The target was protein ApaG from Azotobacter vinelandii.

Target sequence: MSDPRYQIDVSVETRYLPEQSQPEQNRYVFAYSVTIRNNGLLPAQLLSRHWLITDGDGHVQEVRGPGVIGTQPLLGPGQSHNYDSSTLLATQVGTMQGSYQMVAEDGHAFDAPIRPFRLAVPGALH

Starting binder sequence: QSALRYFAAMYLALQELPADMEEQREELENLIEEMRRLNREYYSEGKLSEAEFEERMEEKQEEFKELMREVRRIKAEKEANQ

Predicted starting complex, target first:
Amino acid sequence: MSDPRYQIDVSVETRYLPEQSQPEQNRYVFAYSVTIRNNGLLPAQLLSRHWLITDGDGHVQEVRGPGVIGTQPLLGPGQSHNYDSSTLLATQVGTMQGSYQMVAEDGHAFDAPIRPFRLAVPGALH
Amino acid sequence: QSALRYFAAMYLALQELPADMEEQREELENLIEEMRRLNREYYSEGKLSEAEFEERMEEKQEEFKELMREVRRIKAEKEANQ
Repeated sequence: MSDPRYQIDVSVETRYLPEQSQPEQNRYVFAYSVTIRNNGLLPAQLLSRHWLITDGDGHVQEVRGPGVIGTQPLLGPGQSHNYDSSTLLATQVGTMQGSYQMVAEDGHAFDAPIRPFRLAVPGALH
Repeated sequence: QSALRYFAAMYLALQELPADMEEQREELENLIEEMRRLNREYYSEGKLSEAEFEERMEEKQEEFKELMREVRRIKAEKEANQ
């Protein structure tokens, strides 16, 4: 059962960046655009991010850090924050997943989950 | 001015606190719990006047600042001693 005070929805759109990639060197760059929306009843602030990035060979890269693009967005009920970033894979396909560490105005800390999503060079999935 | 700003700062400090500073970690955790309790007493239970709430919250905020100064002092001593 979910608590209505603490509802953060995360959506991600991805895009392969051929002009920044070097396939001959197994370097595949992807952009991802994240939208973080507070659908909960309490204002909440993003503190930090945690990413697990798995390439097509099963190698996992873990990323942790404060904020997103140098900021710790404060989201009131109904507010959203969007940012763009990129990642590098050694394979044409991979996945990303993770969480944002949040705190609500009542001092309750919680994670906002980022459901697994796929990164793929066009045509690589079949 | 809001308590959220201080909660965010305290949780970030907790995330960055070195593992060998367990006493300071416990103090910070206690401060967080105390500020959460003051919020409940004021907003949910109506046990505090606005003036009492503001005064006690300011005291906890000063305790947080003092704790962070102590953390910085300990870190500086460790670097000087290697």

All complexes were modelled, and all outcomes were predicted from them rather than measured.

The first variant was p.Tyr11Val/p.Gln15Ile/p.Tyr43Arg. On binder helix 1, Tyr11 lay against target Leu47, Val103 and Ala109 and hydrogen-bonded to the Gly107 backbone, while Gln15 hydrogen-bonded to target Ser48. Tyr43, on helix 2, made no lasting contact. The variant ranked about level with the start, which remained the current lead. Val11 kept only target Leu47 and Val103, and Ile15 met Leu47 and Gln101. The isoleucine's nonpolar packing may have offset the loss of the tyrosine.

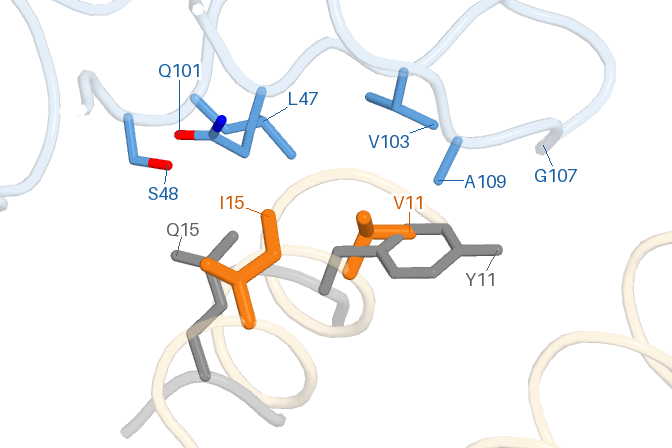
The p.Tyr11Val/p.Gln15Ile swaps, with old side chains gray, new ones orange, and target residues, including Leu47, Ser48 and Val103, blue. Here and below, any dashes link polar atoms that lie close in one sampled model; the discussion ignores those that don't recur across predictions.

In p.Tyr11Val/p.Glu16Met/p.Asn30Gly, the same tyrosine was replaced along with two noncontacting residues on helices 1 and 2. This variant ranked far lower and could not be placed reliably on the target. Valine may have needed support from position 15, and the flexible glycine may have weakened helix 2.

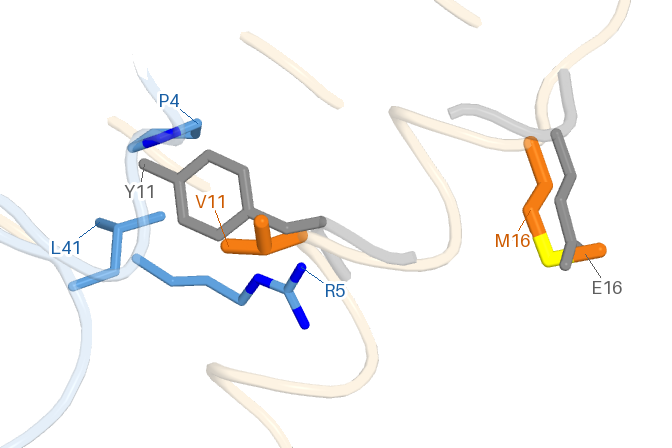
The p.Tyr11Val/p.Glu16Met swaps near target Pro4, Arg5 and Leu41, with the old binder overlaid on the new pose.

Next came p.Leu4Phe/p.Gln15Thr/p.Asn39Tyr. Leu4, on helix 1, sat among target Gln45, Leu74, Val103 and Glu105; binder Gln15 bonded to target Ser48; and Asn39, on helix 2, grazed target Glu105 and Asp106. The result ranked much lower. Phe4 reached target Pro43, Ala44 and Ala104 but left Val103, Thr15 lost contact, and Tyr39 hydrogen-bonded to target Glu105. Binder Tyr11 and Leu12 both left target Leu47, suggesting that the added bulk displaced helix 1.

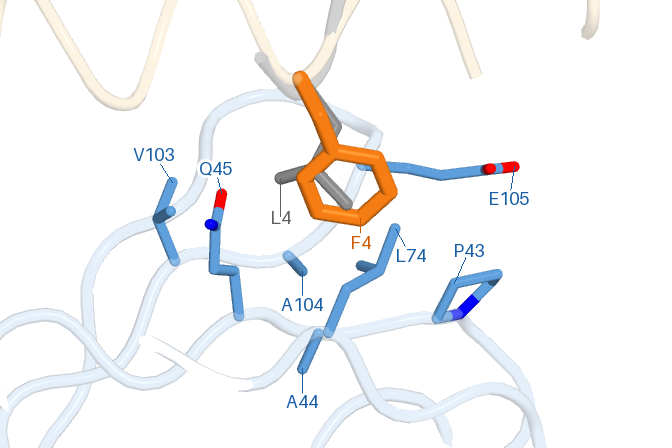
The p.Leu4Phe swap among target Pro43, Gln45, Leu74 and Val103.

The variant p.Tyr11Arg/p.Leu12Gln/p.Asn39Val changed both binder residues resting on target Leu47, plus the lightly engaged Asn39. It ranked far below the current lead. No dependable binding geometry emerged, plausibly because charged and polar side chains were poor partners for a nonpolar patch.

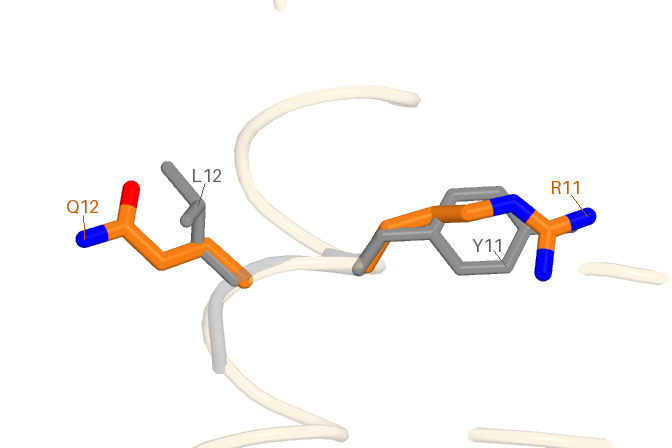
The p.Tyr11Arg/p.Leu12Gln swaps, with the old binder overlaid on the new pose and no target residue nearby.

With p.Phe7Lys/p.Tyr11Asn/p.Asn39Trp, binder Tyr11 and Asn39 changed alongside Phe7, a helix 1 residue covering target Asp106 and Gly107. The ranking was far lower, and the binder's placement uncertain. Exchanging two aromatic rings for polar groups probably removed much of the helix's packing surface, although the bulky tryptophan could also have interfered.

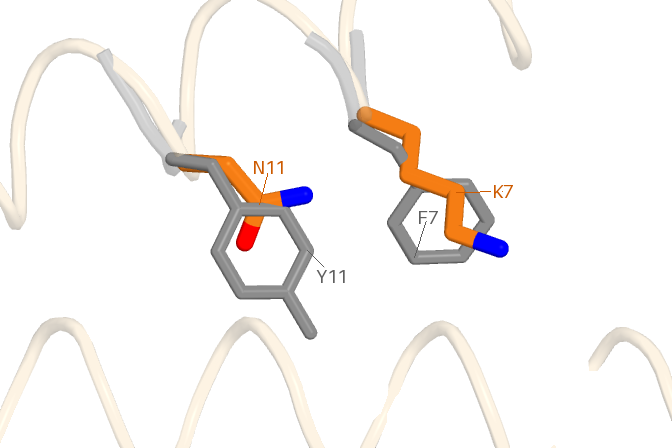
The p.Phe7Lys/p.Tyr11Asn swaps, with the old binder overlaid on the new pose and no target residue in range.

In p.Ala8Phe/p.Tyr11Asp/p.Arg36Ala, two other binder residues changed with Tyr11. Ala8, on helix 1, brushed target Gln45, Leu47 and Val103. Arg36, on helix 2, hydrogen-bonded to the backbone of target Asp106 and Gly107 and leaned on Gly107 and His108. The variant ranked much lower, with no trustworthy docking. Crowding at position 8, a charge facing nonpolar residues and lost hydrogen bonds were all possible causes.

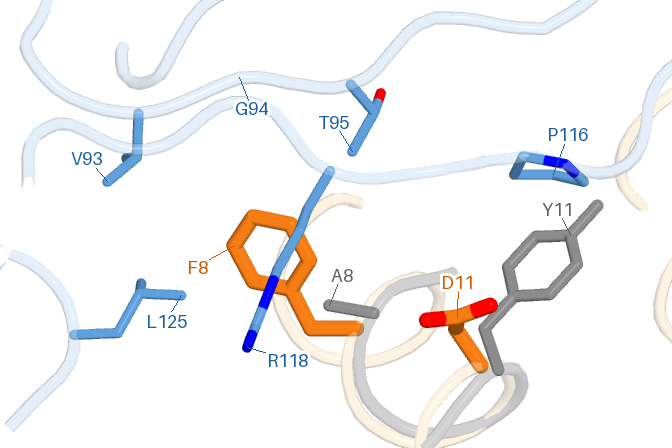
The p.Ala8Phe/p.Tyr11Asp swaps near target Val93, Pro116 and Arg118, with the old binder overlaid on the new pose.

The swaps p.Leu4Glu/p.Tyr11Gln/p.Glu79Ala replaced two binder residues touching target Val103 and a noncontacting one on helix 3. Together they ranked far lower. The model of the complex was unreliable, perhaps because burying glutamate and glutamine would cost them their interactions with water.

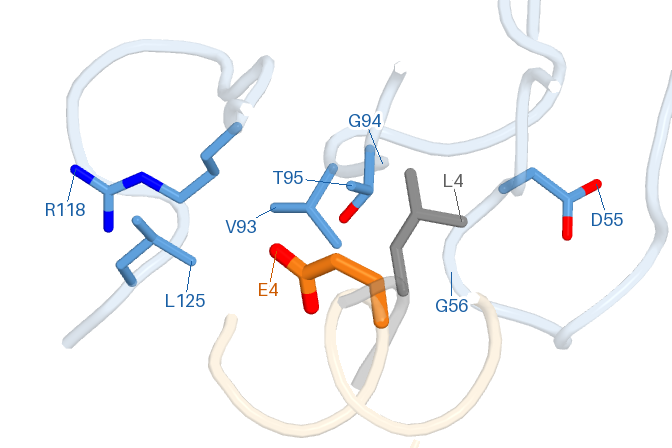
The p.Leu4Glu swap near target Asp55, Val93 and Arg118, with the old binder overlaid on the new pose.

In p.Gln1Ser/p.Glu16Met/p.Arg36Lys, only Arg36 had steady contacts, along the target's Asp106 to His108 segment. This variant ranked higher and became the current lead. The terminal Ser1 skimmed target Glu105, Met16 made no lasting contact, and Lys36 rested on target Gly107 without the arginine's hydrogen bonds. Those bonds thus appeared dispensable, but the contacts did not clearly explain the gain.

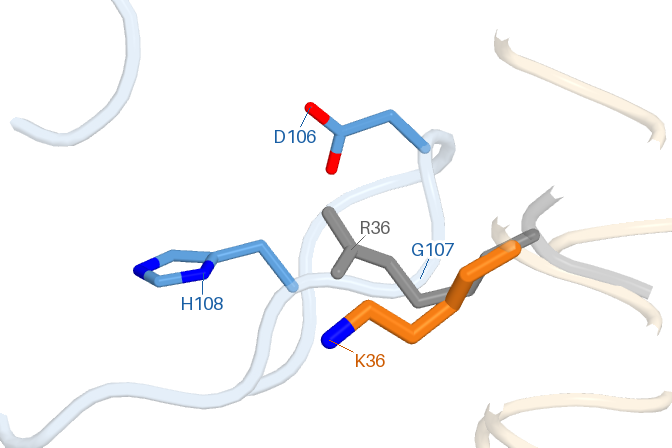
The p.Arg36Lys swap beside target Asp106, Gly107 and His108.

That lead received p.Tyr11Val/p.Asn39Val/p.Tyr43Arg. Binder Tyr11 still touched target Leu47, Val103, Gly107 and Ala109, whereas Asn39 was marginal and Tyr43 unengaged. The variant ranked far lower. Arg43 formed a salt bridge with target Glu105, but Val11 held only target Leu47, and binder Leu12 lost target Leu47 and Gln72. The new charge pair apparently could not replace the packing.

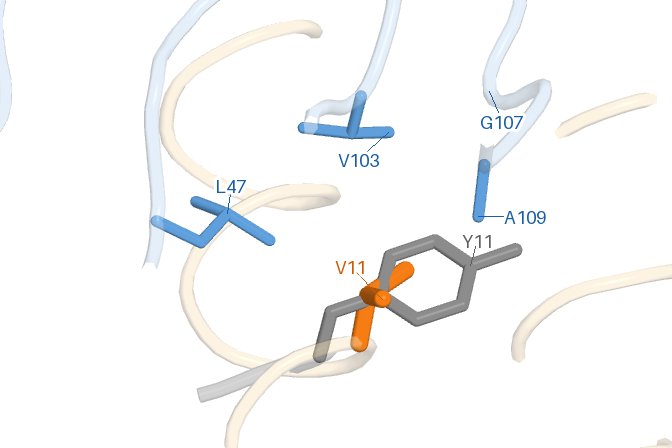
The p.Tyr11Val swap facing target Leu47, Val103, Gly107 and Ala109.

The variant p.Ser1Gln/p.Leu12Gln/p.Met68Asp altered the binder's terminus near target Glu105, the leucine lying on target Leu47 and Gln72, and a noncontacting methionine on helix 3. It ranked far beneath the current lead. Gln12 hydrogen-bonded to target Gln72, but binder Tyr11 left target Leu47 and Gln15 lost its bond to target Ser48. Uncovering Leu47 was a likely cost, though Asp68 might also have disturbed the binder's fold.

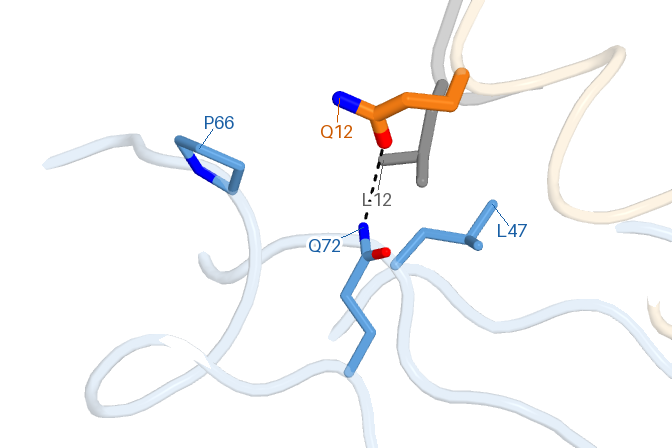
The p.Leu12Gln swap beside target Leu47, Pro66 and Gln72.

Among the residues changed by p.Gln15Ile/p.Asn30Gly/p.Tyr43Arg, only Gln15 engaged the target, through its bond to Ser48. Ranking slightly higher, this variant became the current lead. Ile15 lay against target Leu47 and Ser48, while binder Leu12 slipped off Leu47. That trade of nonpolar contacts may explain why the gain was small.

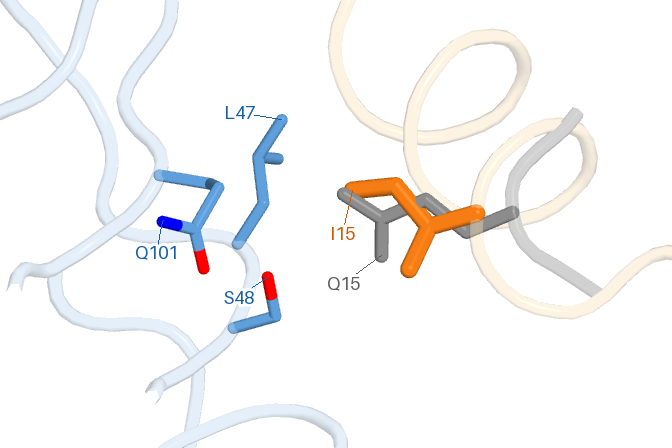
The p.Gln15Ile swap near target Leu47, Ser48 and Gln101.

Then p.Tyr11Val/p.Asn39Val/p.Ser44Glu replaced the tyrosine spanning target Leu47, Val103, Gly107 and Ala109, the marginal Asn39, and the noncontacting Ser44 on helix 2. The ranking hardly moved, so the current lead stayed. Val11 touched target Leu47 and Val103, binder Leu12 regained Leu47, and Ile15 added target Gln101, although Leu4 lost target Ala44 and Ala104. Valine again seemed tolerable with Ile15 a helical turn away.

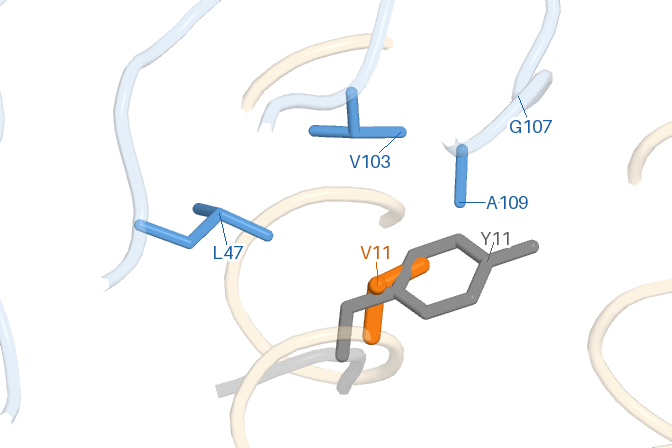
The p.Tyr11Val swap with target Leu47, Val103, Gly107 and Ala109.

In p.Ala9Pro/p.Tyr11Val/p.Asn39Val, the same tyrosine and asparagine changed with Ala9, a helix 1 residue without lasting target contact. This combination ranked higher and was adopted as the current lead. Binder Val11, Leu12 and Ile15 made the same new contacts as in the preceding variant, but Leu4 lost none of its partners. Pro9 did not engage the target. Proline usually strains a helix and here might have adjusted its fit, but the absence of Glu44 could also have mattered.

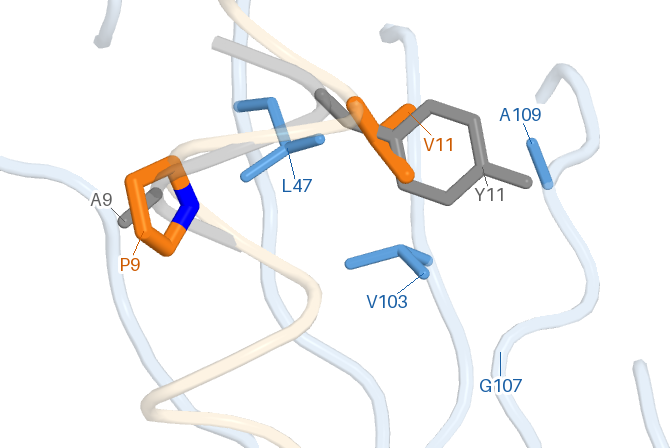
The p.Ala9Pro/p.Tyr11Val swaps with target Leu47, Val103, Gly107 and Ala109.

The swaps p.Leu17Met/p.Gln24His/p.Glu55Arg affected noncontacting binder residues in a loop, helix 2 and helix 3, respectively. The variant ranked about the same and was not kept. Binder Leu4 picked up target Gln45, but the new side chains stayed clear of the interface, which probably explained the lack of effect.

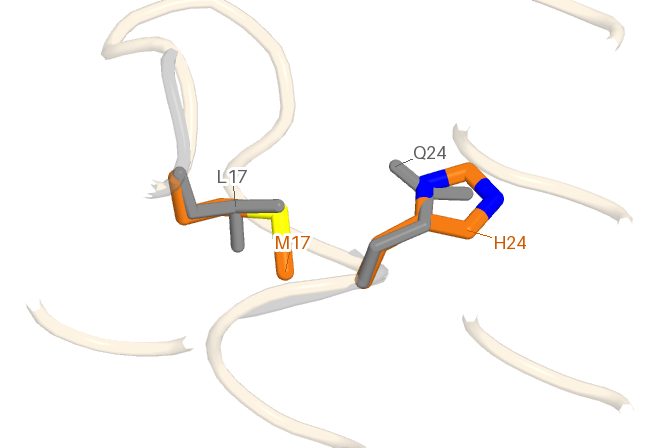
The p.Leu17Met/p.Gln24His swaps, with no target residue close enough to show.

In p.Ser1Glu/p.Ala3Asn/p.Ile15Trp, binder Ser1 and Ala3 had grazed target Glu105, while Ile15 had rested on target Leu47 and Gln101. The variant ranked much lower. Glu1 made no lasting contact, Asn3 still brushed Glu105, and Trp15 kept Gln101 but exchanged Leu47 for target Arg64. Binder Leu4 lost target Pro43 and Ala44, and Phe7 lost Glu105. The large ring may have shifted helix 1, and Glu1 may have been repelled by the target's acidic loop.

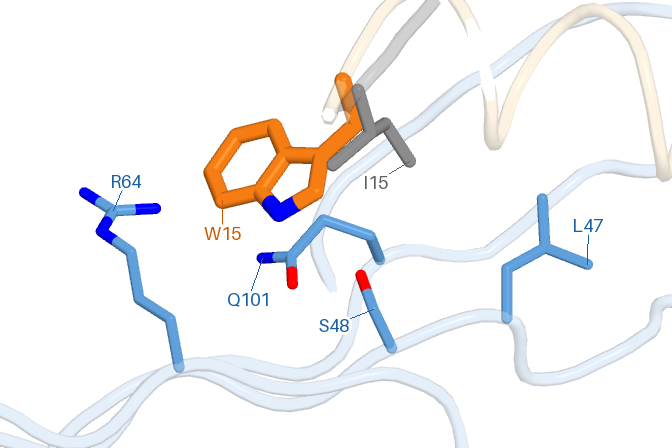
The p.Ile15Trp swap among target Leu47, Ser48, Arg64 and Gln101.

The best design overall carried p.Gln1Ser/p.Ala9Pro/p.Tyr11Val/p.Gln15Ile/p.Glu16Met/p.Asn30Gly/p.Arg36Lys/p.Asn39Val/p.Tyr43Arg. It ranked far higher than the start, with a confidently predicted interface.

Final binder sequence: SSALRYFAPMVLALIMLPADMEEQREELEGLIEEMKRLVREYRSEGKLSEAEFEERMEEKQEEFKELMREVRRIKAEKEANQ

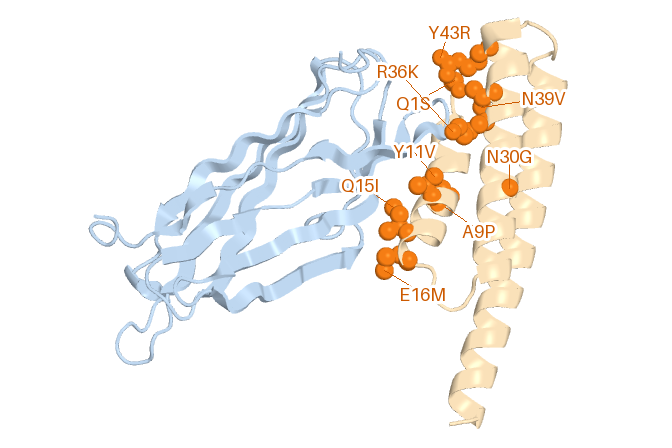
The final complex, with the target pale blue, the binder pale orange and side chains differing from the start as orange spheres.

The predictions favored a nonpolar face on binder helix 1: Leu4 against target Leu74 and Val103, Phe7 across target Glu105 to Gly107, and Val11, Leu12 and Ile15 around target Leu47. Position 11 accepted tyrosine, or valine when Ile15 accompanied it. On helix 2, Lys36 met target Gly107 and Arg43 paired with target Glu105, although neither was tested alone. The predictions disfavored variants that put strongly polar or charged side chains at binder positions 4, 7, 11 or 12, or large aromatic rings at 4, 8, 15 or 39. Because swaps always came in groups, these were inferred preferences, the most consistent being to keep target Leu47 and Val103 covered by well-fitting nonpolar side chains.